# Nanobody designs against CcgAII

The target was the CcgAII protein from Enterobacterales.

Target sequence: MCEYHDYEIINKYRNIFSELSKTEQSRCGCVYEMYQRNLSTAIDGYLSELTQEDKRKVIQLARAEFDYISPEEITEAIRQNQEDGYCSHGLDPNCCPLGCGDI

Starting nanobody, numbered sequentially along the chain: QVQLVETGGGLVQAGGSLRLSCAASGRTSDIIIMAWFRQAPGTEREFVALIAGHIFTQYADSVKGRFVISRDNDKNMAYLQMNSLKSEDTAIYYCGASRTGPEGLEVTEGDIDYWGQGTQVTVSS

All structures and binding effects here are model predictions, and experiments might show something different.

## CDR2 and CDR3 around target C30 and Y32

The first design carried G53→W + L105→F. Binder G53, in CDR2, only grazed target Y32 and D67, while L105, in CDR3, packed against target C30. Against the running best, at this point the starting nanobody, the pair was predicted to give a poorer binder. No reliable pose emerged. Two larger aromatic side chains may have crowded the interface, though neither was tried alone.

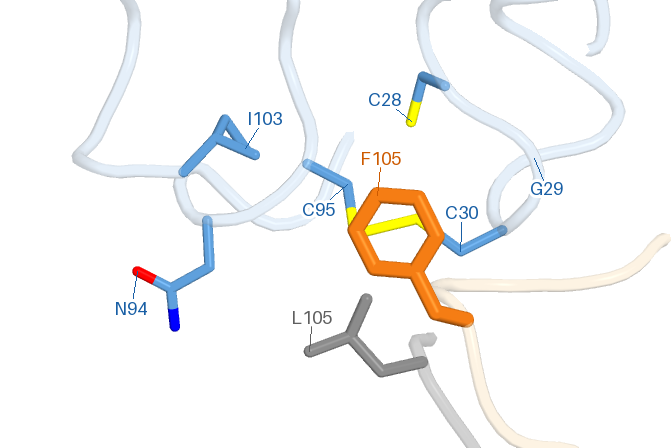
L105→F near target G29, C30 and C95, with the variant laid onto the earlier pose, the old side chain in gray, the new one in orange and target residues in blue. Each close-up shows one of several predicted models, with close polar atoms joined by dashes; the description keeps to bonds found in a majority of the models.

G53→E + L105→R put charges at the same two sites, the glycine skimming target Y32 and D67 and the leucine resting on C30. This design was predicted to bind more loosely, and its placement was uncertain. Glutamate could have been repelled by target D67, and arginine may have been a poor substitute for a nonpolar contact.

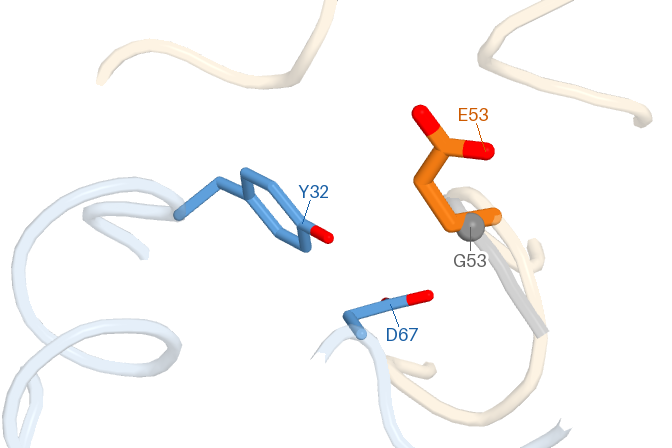
G53→E beside target Y32 and D67.

A52→V + F56→L changed two CDR2 residues. A52 packed on target Y32, and F56 lay against target Q25, C30, Y32 and Y35. The mutations left the predicted hold on the target much looser, with no dependable pose. Leucine lacks the broad, flat face of phenylalanine and may have covered this patch poorly, while valine added bulk beside Y32.

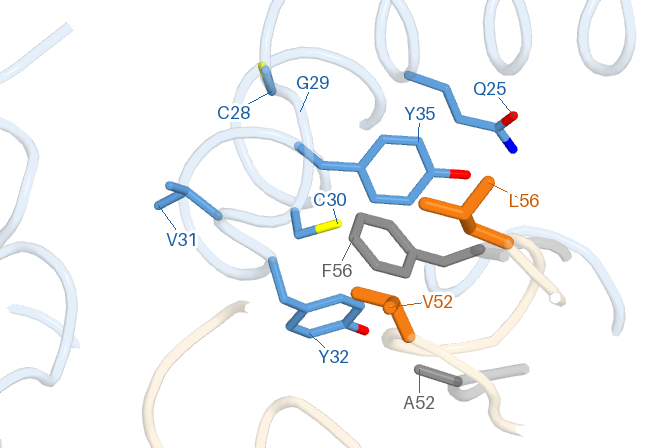
F56→L and A52→V with target Q25, C30, Y32 and Y35.

Next came G53→Q + P102→V. G53 had only its faint contact with target Y32 and D67, whereas CDR3 residue P102 packed on Y32 and made a backbone-to-backbone hydrogen bond with it. The prediction pointed to a worse binder, and the complex could not be placed with confidence. Proline restricts the backbone, so its removal may have loosened the loop, but glutamine could also have contributed.

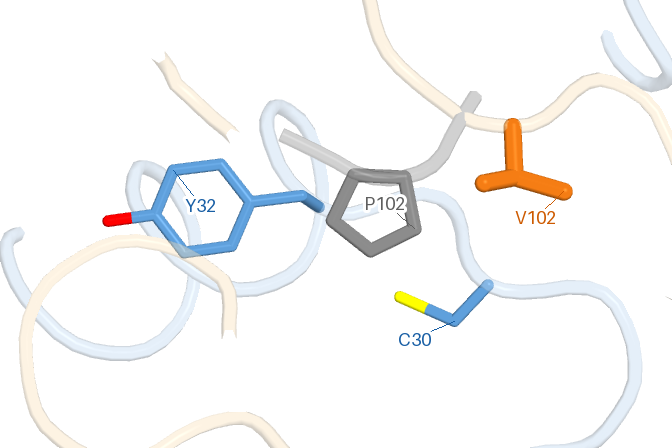
P102→V near target C30 and Y32.

F56→V + T57→S shortened the binder's ring on target Q25, C30, Y32 and Y35, along with the neighboring threonine, whose backbone hydrogen-bonded to Q25. With these mutations, the modelled complex weakened sharply. No trustworthy pose was found. Serine can make the same backbone bond as threonine, which made the lost ring the likelier cause.

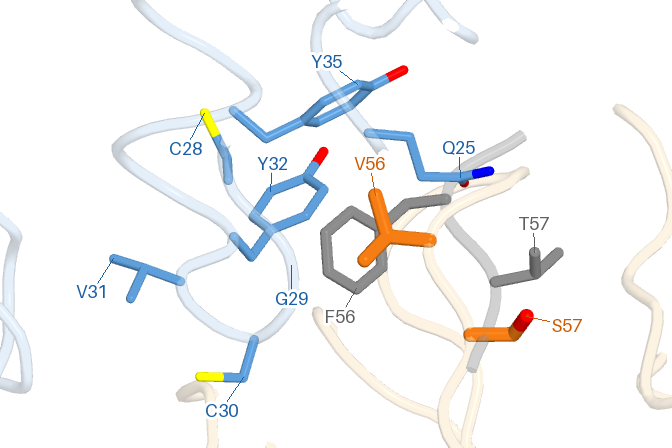
F56→V and T57→S with target Q25, C30, Y32 and Y35.

I55→L + F56→K replaced that ring again, together with binder I55, which packed on target F66 and hydrogen-bonded to Q25 through its backbone. The predicted effect on binding was a large impairment, and the pose was unresolved. Isoleucine to leucine is a modest change, whereas lysine brought a flexible, charged chain to a patch rich in tyrosine and probably matched it badly.

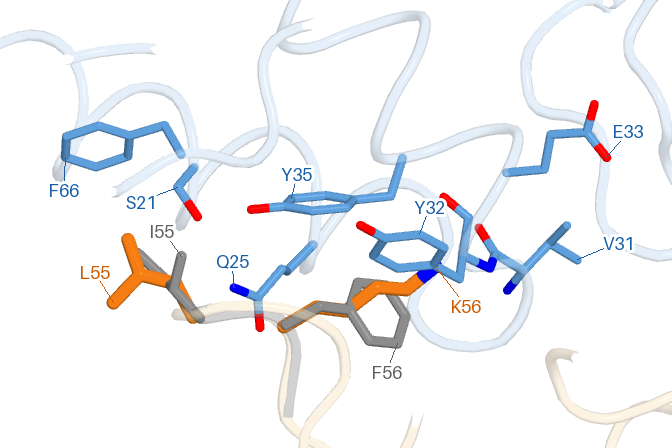
F56→K and I55→L near target Q25, Y32, Y35 and F66, with the variant laid onto the earlier pose.

F56→L + T57→S recombined earlier mutations, at the ring spanning target Q25, C30, Y32 and Y35 and the threonine bonded to Q25. Compared with the running best, it was predicted to be a poorer binder, again without a firm pose. The drop was smaller than for F56→V + T57→S, suggesting that the longer leucine preserved more of the packing than valine did.

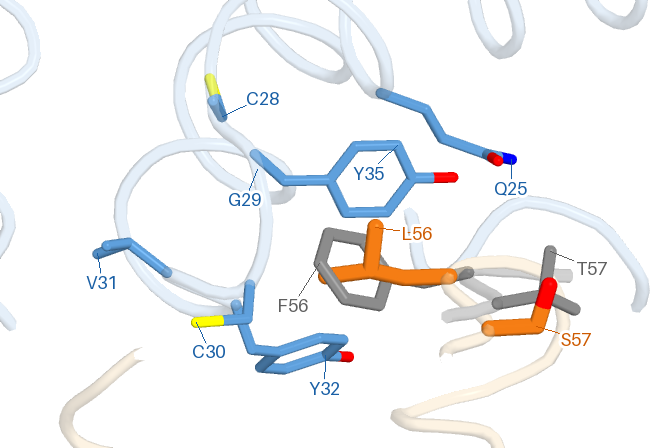
F56→L and T57→S with target Q25, C30, Y32 and Y35.

G53→A + G101→L gave side chains to two binder glycines, G53 at the edge of target Y32 and D67 and G101, in CDR3, just brushing Y32. Binding was expected to be looser, and no convincing pose appeared. Glycine permits tight turns and close approaches, so a light contact need not mean spare room. The starting nanobody remained the running best.

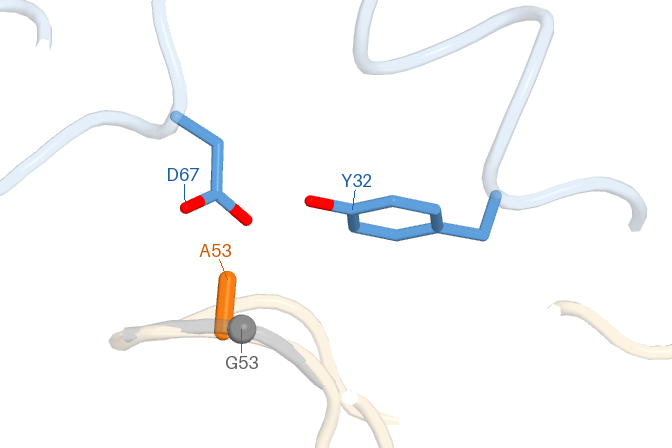
G53→A beside target Y32 and D67.

## CDR2 along target A64 to D67

I55→R was made alone, at the binder residue that packed on target F66 and bonded to Q25 through its backbone. It left the predicted hold tighter, and this design became the running best. R55 kept those contacts and added a salt bridge to target E65 and a hydrogen bond to the E65 backbone. Its long stem apparently did the packing while its charged tip reached the acid. That seemed to outweigh the loss of the backbone hydrogen bonds from binder P102 to target Y32 and from binder G104 to target C30.

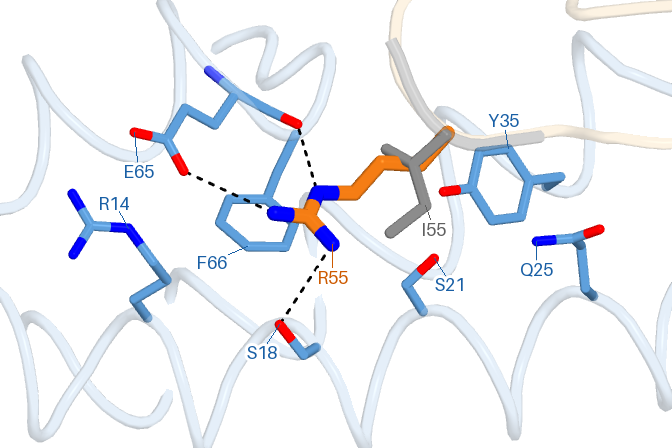
I55→R with target Q25, Y35, E65 and F66.

I31→L + H54→R followed. Binder I31, in CDR1, had no consistent target contact. H54 packed on target A64, E65 and D67, hydrogen-bonded to the A64 backbone, and bonded to D67 through both side chain and backbone. The design was predicted to be a better binder, and both mutations were carried forward.

L31 stayed clear of the target. R54 kept the bond to A64, its backbone bond to D67 and the packing on E65 and D67, but lost the A64 packing and the side-chain bond to D67. Binder P102 also stopped packing on target Y32. These contacts did not explain the gain. Positive charge near two acids may have helped, but the arginine was not tested separately.

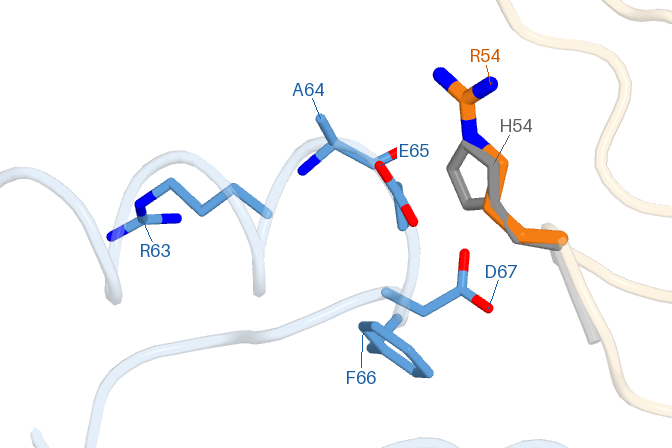
H54→R with target A64, E65 and D67.

A52→W + G53→R enlarged the binder alanine packed on target Y32 and the glycine lightly touching Y32 and D67. The computed complex weakened. W52 still packed on Y32, and R53 hydrogen-bonded to Y32 and packed on D67, while binder E103 gained packing on target Y86. However, binder I32 lost its contact with Y32, and R54 lost its backbone bond and packing with D67. The added bulk appeared to displace existing contacts as it made new ones.

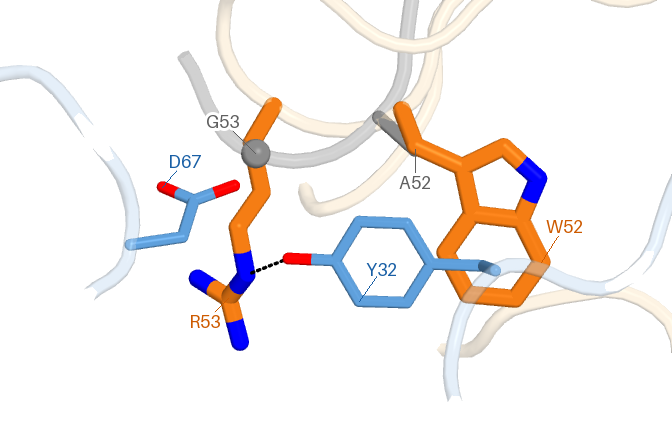
G53→R and A52→W beside target Y32 and D67.

R54→G + E103→L removed the binder arginine lying along target A64, E65 and D67, and the CDR3 glutamate that hydrogen-bonded to target Y86. The forecast was impaired binding. G54 retained only the backbone bond to D67, and L103 made just glancing contact with target V31 and L91. Binder Q58 gained a hydrogen bond to the target C30 backbone, which presumably did not make up for the lost side chains.

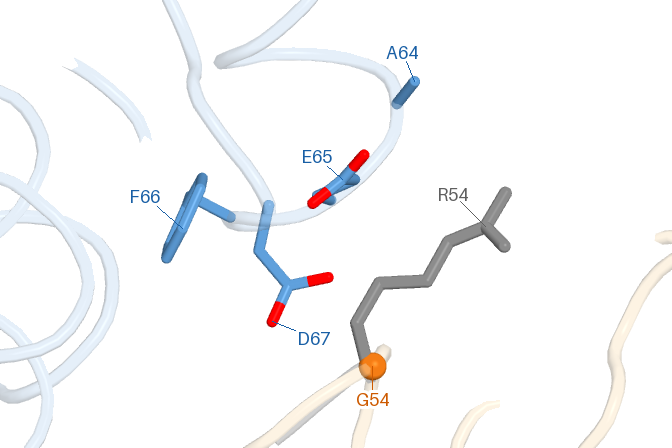
R54→G with target A64, E65 and D67.

R55→F changed only the binder arginine that paired with target E65, packed on F66 and bonded to Q25 through its backbone. Against the running best, it was predicted to give a far poorer binder, and no credible pose remained. Phenylalanine could not supply the salt bridge, and its rigid ring may not have fitted where a flexible chain had lain.

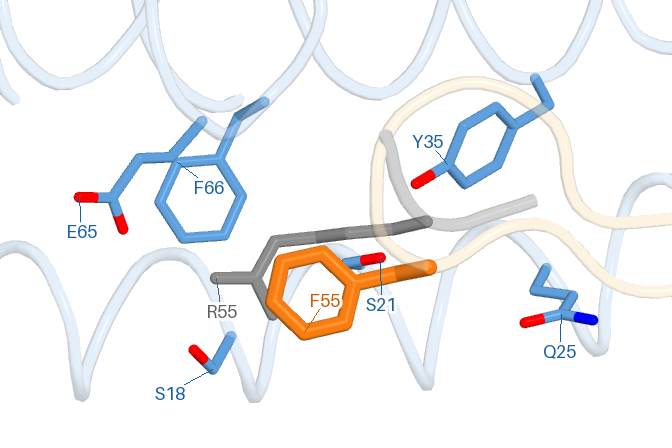
R55→F with target Q25, Y35, E65 and F66.

## The CDR loops across the target face

G53→L + E103→F introduced hydrophobic residues at the binder glycine grazing target Y32 and D67 and the glutamate bonded to target Y86. This design was predicted to bind much more loosely. L53 packed on target Y32, Q36 and D67, while F103 scarcely reached L91. Binder R54 gained packing on target A64, T57 a hydrogen bond to Q25, and G101 a backbone bond to Y32. Yet R55 lost its salt bridge with target E65, and the Y86 bond was gone, suggesting that those polar contacts mattered more than the additions.

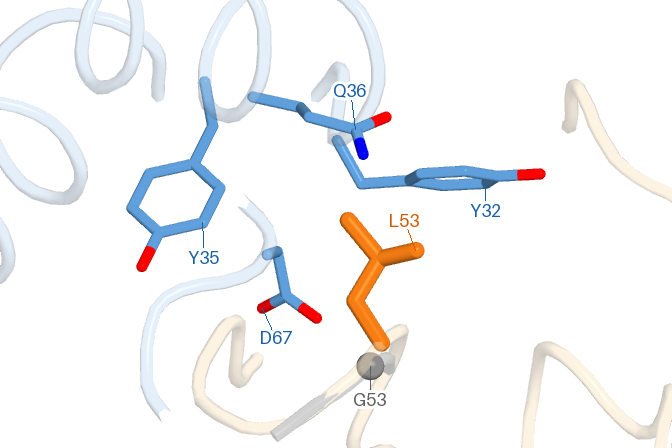
G53→L with target Y32, Q36 and D67.

A52→V + R55→T altered the binder alanine against target Y32 and the arginine engaging target Q25, E65 and F66. The modelled hold became far looser, with no settled pose. Threonine is short and uncharged, so it could not replace the salt bridge to E65. Crowding by valine may have added to the loss.

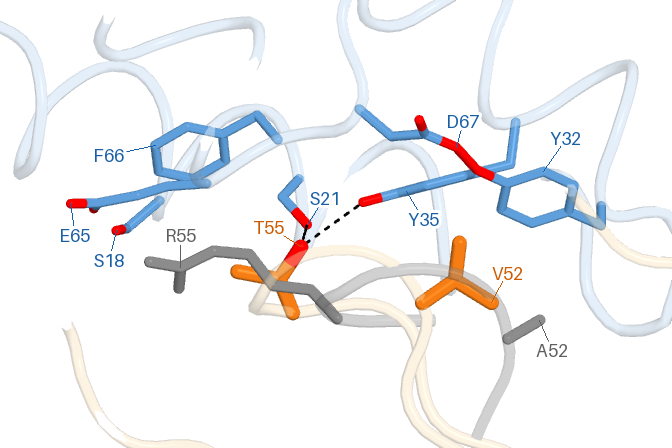
R55→T and A52→V near target Y32, E65 and F66.

R55→G + L105→I removed the same side chain from target E65 and F66 and reshaped binder L105, which by now only skimmed target G29 and V31. The prediction was a much worse binder, whose position on the target was unclear. Glycine offers neither charge nor side-chain packing, making position 55 the likelier source of the drop.

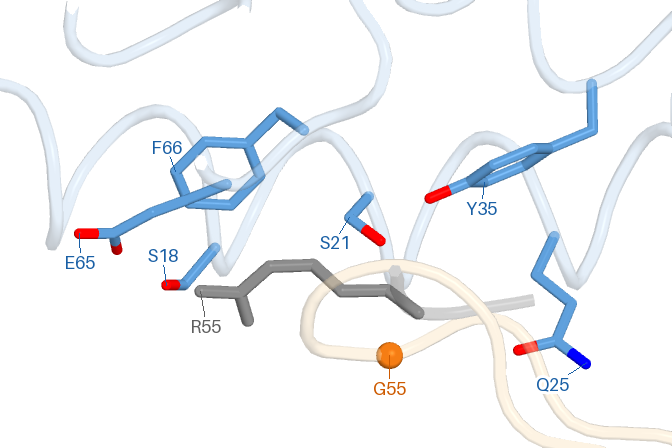
R55→G with target Q25, Y35, E65 and F66.

I33→T + L105→I paired a mutation at a CDR1 residue lacking any stable target contact with one at the leucine skimming target G29 and V31. The predicted complex strengthened, and the design became the running best. T33 remained out of contact, while I105 packed on target C30. Binder P102 regained its packing and backbone bond with target Y32, and E103 packed on target L91. Isoleucine, branched close to the backbone, may have helped seat CDR3, though an indirect effect of T33 could not be excluded.

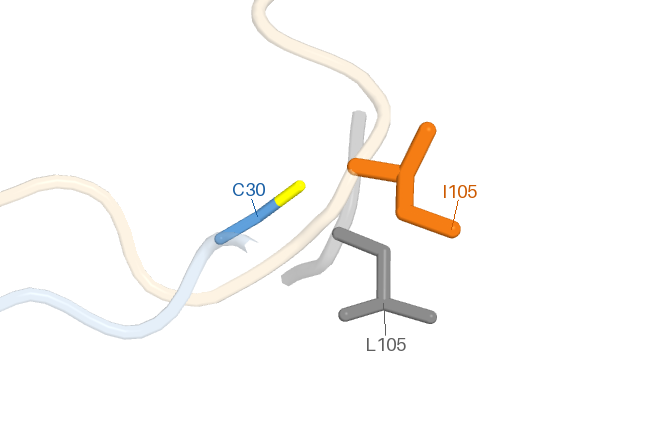
L105→I against target C30, with the old binder laid onto the new pose.

A52→E + G53→W replaced the binder alanine packed on target Y32 and the glycine just touching Y32 and D67. The predicted result was a severe impairment, without a reliable pose. Glutamate put a charge into a nonpolar contact, and tryptophan probably needed more room than this part of CDR2 had.

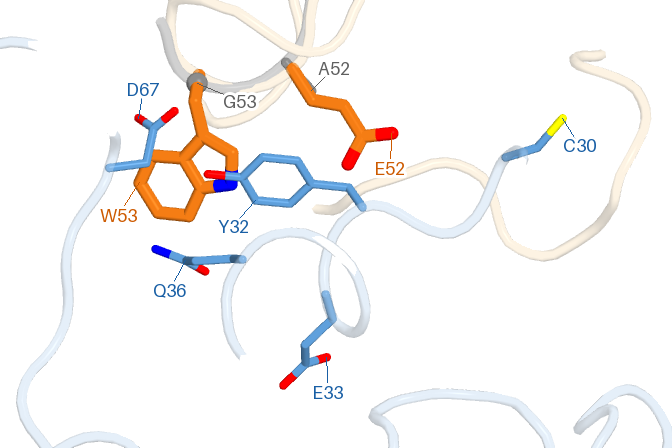
G53→W and A52→E near target Y32, Q36 and D67, with the variant laid onto the earlier pose.

## The whole interface

The best design overall carried I31→L + I33→T + H54→R + I55→R + L105→I. It was predicted to bind far better than the starting nanobody, with moderate confidence in the modelled interface.

Final sequence: QVQLVETGGGLVQAGGSLRLSCAASGRTSDLITMAWFRQAPGTEREFVALIAGRRFTQYADSVKGRFVISRDNDKNMAYLQMNSLKSEDTAIYYCGASRTGPEGIEVTEGDIDYWGQGTQVTVSS

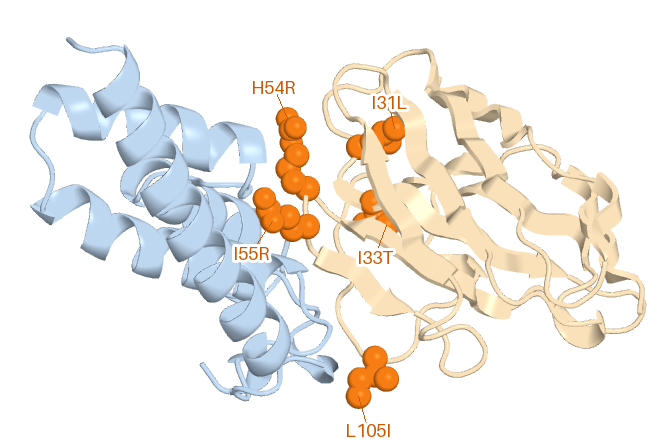
The final complex, with the target in pale blue, the binder in pale orange and side chains differing from the start as orange spheres.

The predictions favored a CDR2 that combined positive charge with aromatic packing. The clearest evidence was for arginine at binder position 55, reaching target E65 while packing on F66. Arginine also appeared to suit position 54, along target A64, E65 and D67. Phenylalanine at 56 covered target Q25, C30, V31, Y32 and Y35, and every design with an aliphatic or charged replacement fared worse.

Around target Y32 and C30, the predictions favored a close fit. Binder I32, A52 and P102 packed on Y32, and Q58 and I105 on C30, while the P102 and G104 backbones hydrogen-bonded to Y32 and C30 respectively. E103 packed on target L91.

The predictions argued against removing the charge at 55 or the ring at 56. They also disfavored larger residues at 52, any side chain at 53, hydrophobic replacements at 103, and phenylalanine or arginine at 105, although those mutations were only ever tried in pairs.